A phenylalanine sits on a short helix of the target, a 4Fe-4S ferredoxin-type domain-containing protein from Lentisphaerota. Its ring lies beside a leucine, between a proline-bearing loop and a strand, in the site addressed by an 85-residue minibinder. Every structure and binding effect described here is computed, and nothing has been measured.

Target sequence: MSKKYRVCITQEECKGCKRCITACPKNLIDIGNELNKQGYFSARVEHPEDCIGCGSCFLQCPEPGAITIYQTEE

Starting binder sequence: GPGDYEYDLETLKKRIKKQKEYLKNNPLKDNEQLFQIKILAKYMKKVYKSPKYRKELKKIIEDFKEFAKEMKYYKLAKILEEILQ

Predicted complex (target, then binder):
Amino acid sequence: MSKKYRVCITQEECKGCKRCITACPKNLIDIGNELNKQGYFSARVEHPEDCIGCGSCFLQCPEPGAITIYQTEE
Amino acid sequence: GPGDYEYDLETLKKRIKKQKEYLKNNPLKDNEQLFQIKILAKYMKKVYKSPKYRKELKKIIEDFKEFAKEMKYYKLAKILEEILQ
């Protein structure tokens, strides 16, 4: 049995600082091309199921509600 | 990698403060949210082992633990207490 992870970015909480992009060792995160309601280009996740659960993006993000890392059994 | 030791104490203080403010307005509701807080706690424990910041970080962790108790986040309070041991 192996643990599975997923990373999710809540667009309306993100302020587009880009710290998570450089933090992700799997390069799963980039800046999107649509403004959120606060006027920022929020980060988005490509292939969130490839997340390894390291937490680097979460630890670097100054917005505590913007990044969520899920752990699942499987 | 770039995050292995990048938080200085001031950055960690700000992250903890923002986390507390978020939890005040967005109650801790499930084990998934607790998992990402455990990631933060592992980092706090890593910094806490350094004697350079231990005294000030201890105060911050104790304050966060009391906040967790007031909000009835007893699992979070236990995680924070374990850092101090």

The binder's first helix meets that phenylalanine, Phe58, and the target loop around Pro64. Its second helix runs across target Phe58 and Leu59 to the strand from Thr68 to Gln71. Each variant is made from the best design so far, the incumbent, and compared with it. Substitutions always refer to the binder.

## Variant 1: Y7Q

Binder Tyr7, in the N-terminal loop, rests against target Leu59 and Gln60 and hydrogen-bonds to the Leu59 backbone. Y7Q replaces its ring with a flexible amide. The substitution is predicted to be tolerated, and the starting design remains the incumbent. Gln7 finds no lasting partner, which suggests that the tyrosine's contacts contribute little.

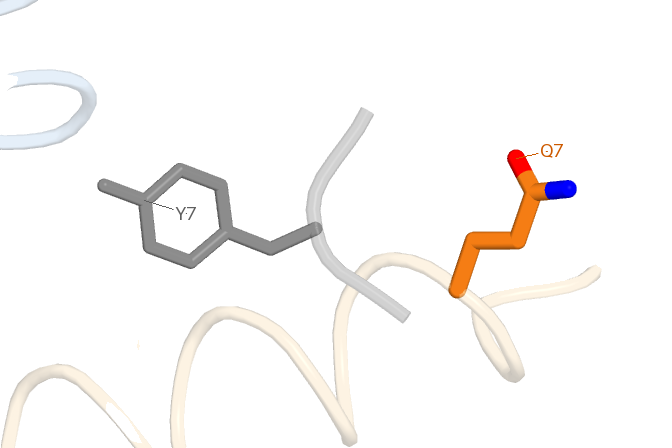
Y7Q, with the old binder overlaid on the new pose, the old side chain gray and the new orange; target residues, blue in close-ups, are too distant to be drawn here. Dashes in these pictures mark polar contacts in a single prediction; the text follows the consensus of the predictions, so the two can differ.

## Variant 2: E32L

E32L removes a negative charge from the second helix, where Glu32 lies against target Tyr70. The variant is level with the incumbent by the score and is not kept. Leu32 meets the same ring, and binder Arg15 gains a hydrogen bond to the target Cys61 backbone. Either side chain can apparently supply the carbon surface that Tyr70 leans on.

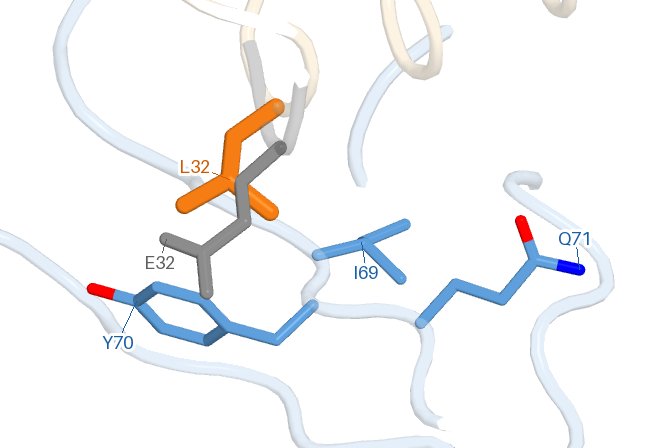
E32L beside target Ile69, Tyr70 and Gln71.

## Variant 3: R15K, K18R, Q33R

In the first helix, Arg15 touches target Phe58 and Pro64, while Lys18 pairs with target Glu63, hydrogen-bonds to the Pro62 backbone and touches Pro64. R15K and K18R exchange these basic side chains, and Q33R alters a second-helix residue with no regular contact.

The variant outperforms in silico and becomes the incumbent. Lys15 hydrogen-bonds to the backbone of target Phe58 and Cys61 and lies against Phe58, Leu59 and Pro64. Arg18 forms a salt bridge with Glu13 and covers Pro64 and Gly65, while Arg33 only grazes Thr68. A lysine ammonium group suits the carbonyls exposed at a helix end, and arginine has a long reach, but the individual contributions cannot be separated.

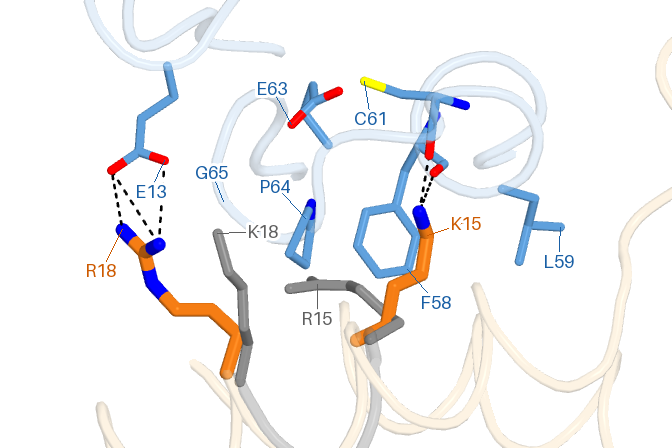
R15K and K18R near target Glu13, Phe58, Cys61 and Pro64, with the old binder overlaid on the new pose.

## Variant 4: Q19V, Q36W, L40I

All three positions border target Phe58: Gln19 brushes it from the first helix, and Gln36 and Leu40 contact it from the second. Gln36 also touches target Thr68 and hydrogen-bonds to the Ile69 backbone. Together, Q19V, Q36W and L40I are predicted to be severely damaging and are discarded. The complex can no longer be modelled with confidence. A bulky indole and two β-branched side chains may crowd Phe58 or strain the helices.

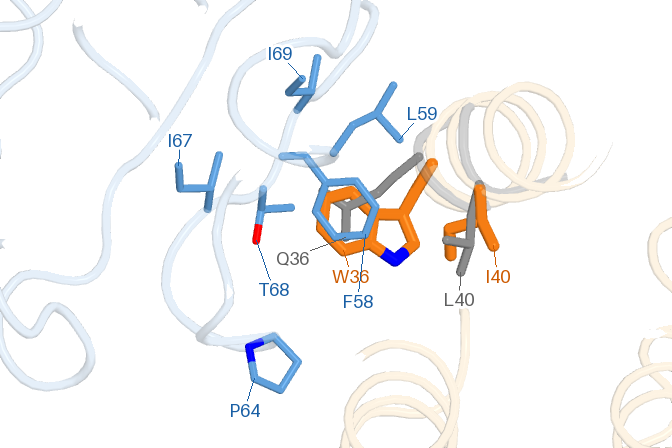
Q36W and L40I near target Phe58, Thr68 and Ile69.

## Variant 5: Q36M

Q36M trades the amide of Gln36, which bonds to the target Ile69 backbone between Phe58 and Thr68, for a thioether. It is predicted to boost binding and is carried forward.

Met36 itself only skims Ile69. Binder Ile39 moves from target Leu59 and Ile69 onto Phe58, and new hydrogen bonds join binder Tyr7 to target Gln60 and binder Lys42 to the target Cys54 backbone. The glutamine's bond is evidently dispensable, and a pliable nonpolar chain may let the helix settle more favorably.

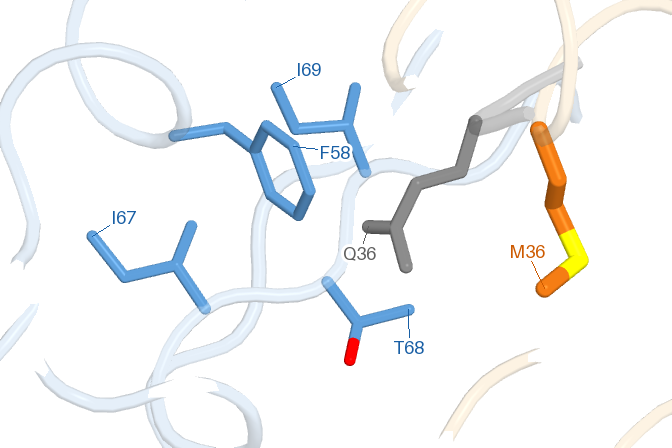
Q36M among target Phe58, Ile67, Thr68 and Ile69.

## Variant 6: K15P, F35W, M36I

K15P replaces the lysine bonded to the target backbone at Phe58 and Cys61. F35W enlarges second-helix Phe35, which spans target Tyr5, Gly53, Ile69, Tyr70 and Gln71, and M36I branches its neighbor near Ile69. The variant is far inferior by the score and is dropped.

The pose shifts, and binder Arg18 loses target Glu13. Pro15 touches only Leu59, Trp35 misses Gly53, and Ile36 meets Phe58 and Ile69. Proline cannot donate hydrogen bonds and tends to break helices, making it a plausible, though unproven, cause.

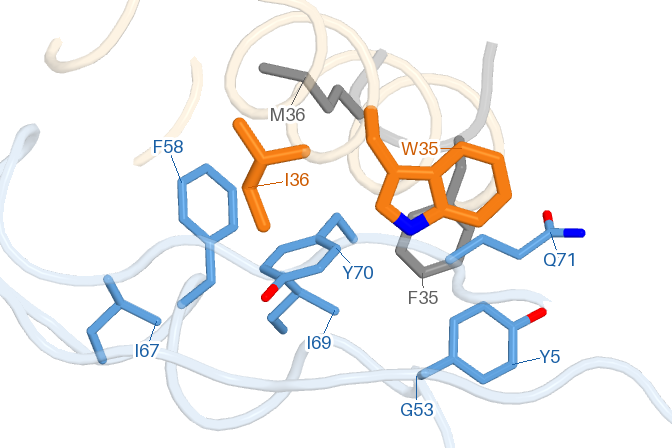
F35W and M36I near target Tyr5, Gly53, Phe58, Ile69 and Tyr70.

## Variant 7: K15Y, R18H, F35V

K15Y and R18H put rings in place of the basic residues that engage the target's Phe58 and Cys61 backbone and Glu13. F35V shrinks the side chain spanning Tyr5, Gly53 and the strand. The combination underperforms badly in silico, so the incumbent stands.

In a displaced pose, Tyr15 still touches target Phe58 and Pro64 but makes no backbone bonds, His18 retains only Pro64, and Val35 reaches only Tyr5 and Ile69. Lost polar anchoring and lost nonpolar coverage could both contribute.

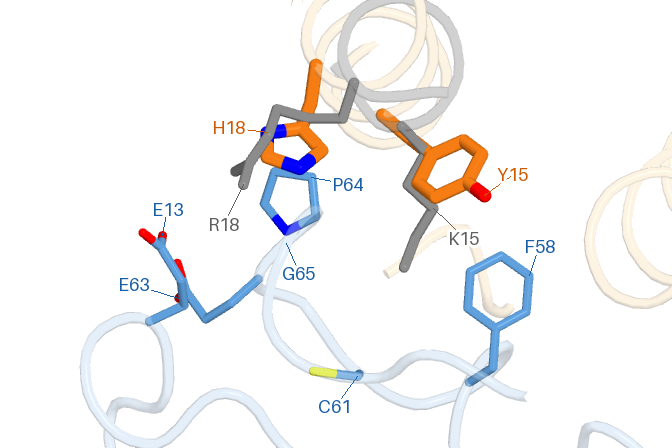
K15Y and R18H near target Glu13, Phe58, Cys61 and Pro64.

## Variant 8: Y22I, K42R, Y43H

First-helix Tyr22 just reaches target Tyr70. In the second helix, Lys42 bonds to the target Cys54 backbone, and both it and Tyr43 touch Leu59. The set Y22I, K42R and Y43H is predicted to be advantageous and gives a new incumbent.

Arg42 and His43 preserve the old contacts, and Ile22 lightly touches Thr68 and Tyr70. The gains lie elsewhere: binder Leu28 meets target Tyr70, binder Asn31 bonds to the target Gln71 backbone, and binder Glu32 pairs with target Arg6. Less bulk at position 22 might allow a closer approach to the strand, but no substitution is tested alone.

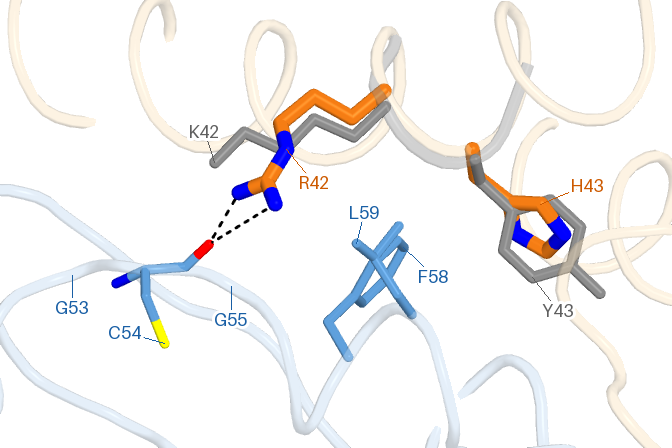
K42R and Y43H near target Cys54, Phe58 and Leu59.

## Variant 9: G3S, Y5L, K45R

G3S and Y5L alter the binder's N-terminal loop, where Gly3 grazes target Arg19 and Tyr5 lies against Arg19 and Pro62. K45R changes a second-helix residue away from the interface. The variant is predicted to diminish binding and is set aside. None of the new residues holds a contact, and binder Thr11 and His43 lose target Pro62 and Leu59, respectively. Leucine may be a poor replacement for a flat ring against arginine and proline.

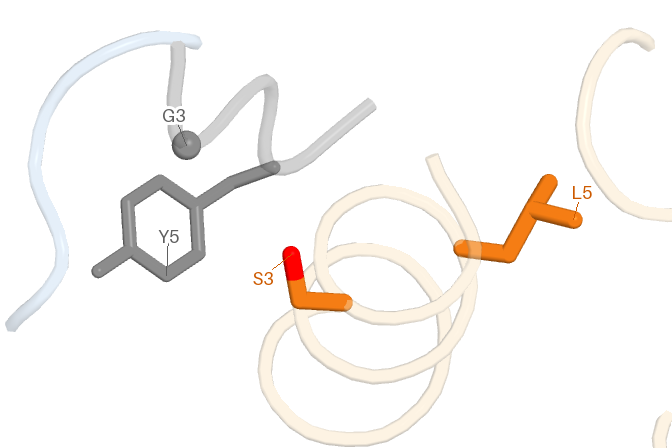
Y5L and G3S, with the old binder overlaid on the new pose and no target residue near enough to draw.

## Variant 10: T11L, K14R

In the first helix, Thr11 touches target Pro62 and Lys14 touches Pro64. With T11L and K14R, the design is inferior by the score and is not adopted. Leu11 stays on Pro62, and Arg14 bonds to that proline's backbone. Farther away, binder Leu28 and Asn31 lose the target strand, so local gains may come at the expense of the fit elsewhere.

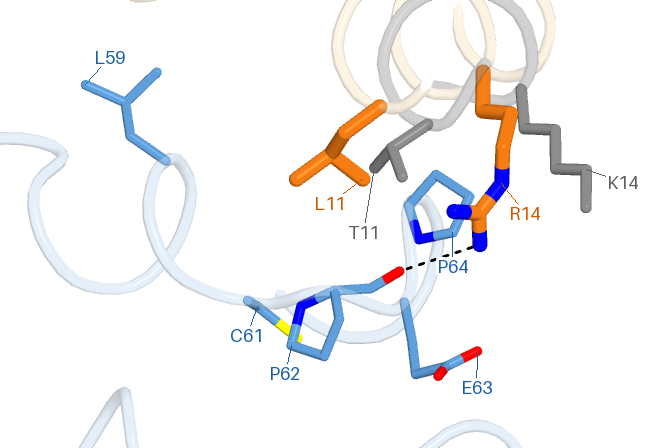
T11L and K14R beside target Pro62, Glu63 and Pro64.

## Variant 11: F35M

F35M exchanges the ring that covers target Tyr5, Gly53 and Ile69 through Gln71 for a flexible chain. The variant underperforms in silico, and Phe35 stays. Met35 keeps Tyr5, Gly53 and Ile69 but misses Tyr70 and Gln71, and binder Glu32 loses its salt bridge with target Arg6. This broad patch seems to prefer a rigid, flat partner.

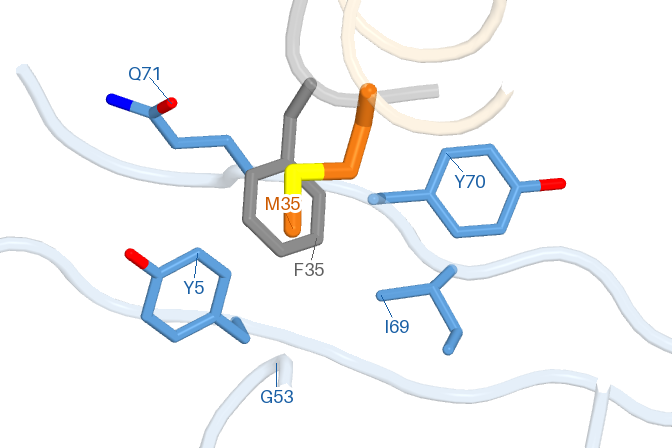
F35M among target Tyr5, Gly53, Ile69, Tyr70 and Gln71.

## Variant 12: K14R, K72G

K14R, at the residue resting on target Pro64, is now paired with K72G, in a binder loop outside the interface. The pair is superior by the score, and both substitutions are carried forward. Arg14 touches Pro64 as lysine did, and Gly72 makes no contact, so the contacts do not explain the gain. Glycine might ease a turn in the binder. The result also casts suspicion on T11L in variant 10.

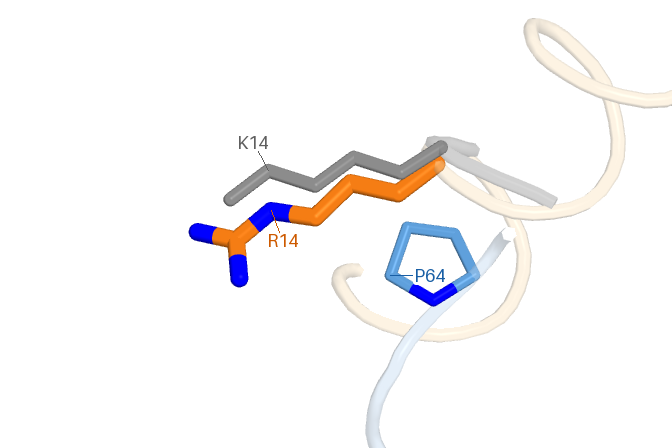
K14R against target Pro64.

## Variant 13: D8N, L12I

D8N changes the N-terminal loop and L12I the first helix, at residues with no persistent target contact. The variant is predicted to be damaging and is rejected. Neither new residue engages the target, but binder Glu6 loses its hydrogen bonds to target Leu59 and Gln60. The effect is probably indirect, perhaps through altered support for the loop at the start of the helix.

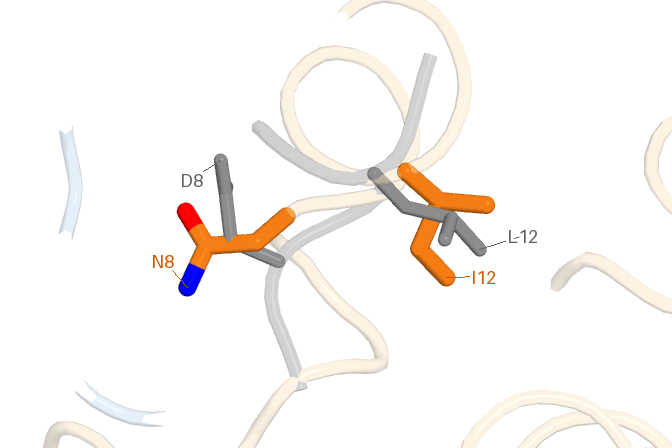
D8N and L12I, with no target residue close enough to be drawn.

## Variant 14: R18W, L40K

R18W replaces the arginine that pairs with target Glu13 and covers Pro64 and Gly65. L40K replaces the leucine lying against target Phe58. The variant is predicted to diminish binding sharply, leaving the incumbent in place. No reliable binding pose emerges. Removing a salt bridge and bringing a charge to a nonpolar contact could each be costly.

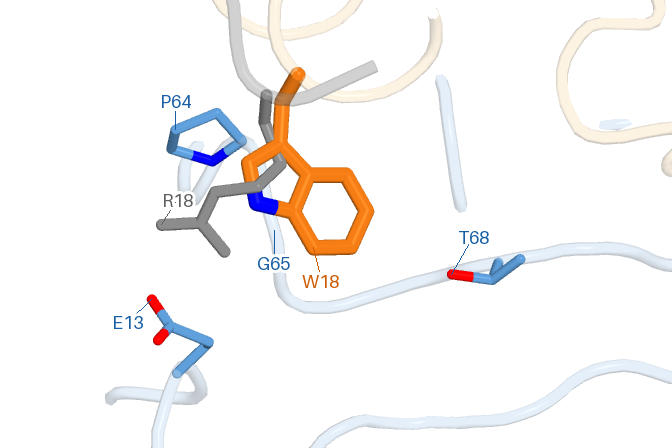
R18W near target Glu13, Pro64, Gly65 and Thr68.

## Variant 15: F35M, I83V

F35M again replaces the ring between target Tyr5 and the strand, this time with I83V in the fourth helix, away from the target. The design is inferior by the score and is not retained. Met35 now reaches all of the phenylalanine's partners, although binder Glu6 loses target Leu59 and Val83 makes no contact. Touching the same residues apparently does not guarantee an equally good fit.

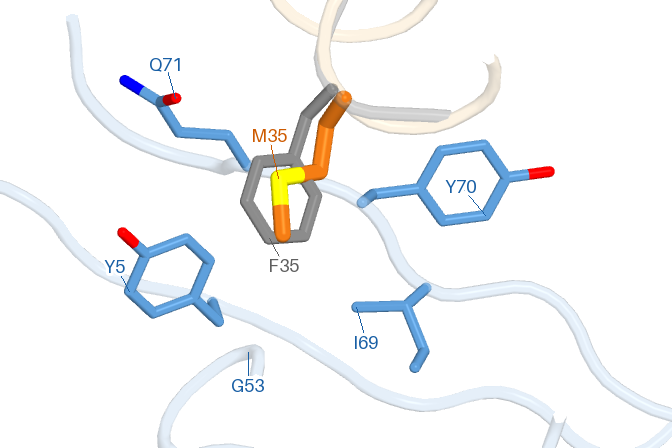
F35M near target Tyr5, Gly53 and Ile69 through Gln71.

## Variant 16: G3P, F35M

G3P stiffens the N-terminal loop where Gly3 brushes target Arg19 and Gln60, while F35M removes the ring facing Tyr5, Gly53 and the strand. The variant underperforms by a wide margin in silico and is discarded.

Pro3 has no lasting contact, and Met35 misses Ile69 and Tyr70. Binder Tyr5 leaves target Arg19 and Pro62, and binder Glu6 loses its backbone bond with target Leu59. The drop exceeds that in the other F35M variants, suggesting an added cost from constraining the loop.

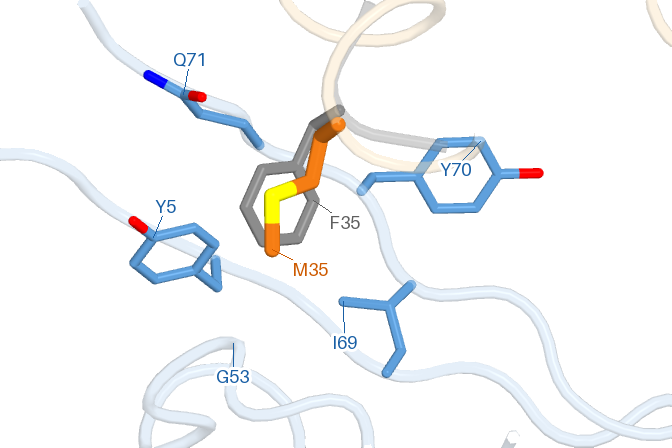
F35M with target Tyr5, Gly53, Ile69, Tyr70 and Gln71.

## What the target asks of a binder

The best design is variant 12, which carries K14R, R15K, K18R, Y22I, Q33R, Q36M, K42R, Y43H and K72G. It is far superior to the starting design by the score, and its interface is modelled with confidence.

Its sequence: GPGDYEYDLETLKRKIKRQKEILKNNPLKDNERLFMIKILARHMKKVYKSPKYRKELKKIIEDFKEFAKEMGYYKLAKILEEILQ

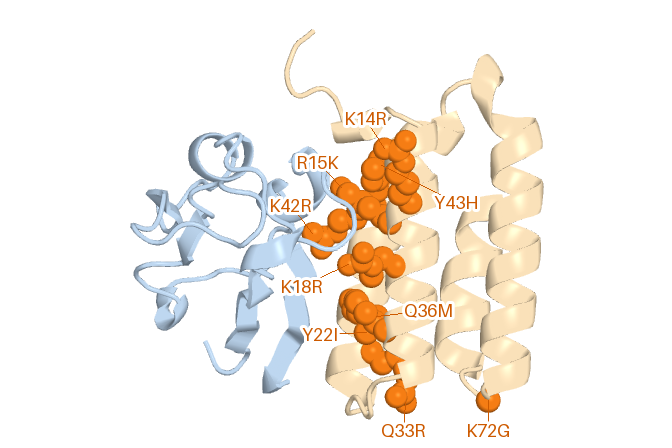
The whole complex, with the target pale blue, the binder pale orange and side chains that differ from the start as orange spheres.

On the binder's second helix, the predictions favor phenylalanine at 35 against target Tyr5, Gly53 and the strand, and methionine over glutamine at 36, where it ends up against Thr68 and Tyr70. Nonpolar Ile39 and Leu40 cover target Phe58, and Arg42 bonds to the Cys54 backbone. On the first helix, they favor lysine at 15 for the target's Phe58 and Cys61 backbone and arginine at 18 for Glu13, although these were introduced together. An N-terminal loop with Gly3, Tyr5 and Glu6 completes the interface around target Arg19, Leu59, Gln60 and Pro62.

The predictions disfavor methionine at 35. With less certainty, because the substitutions came in groups, they also argue against proline at 3 or 15, rings at 15 or 18, valine or tryptophan at 35, tryptophan at 36, lysine at 40, and changes that loosen the N-terminal loop's hold on the target.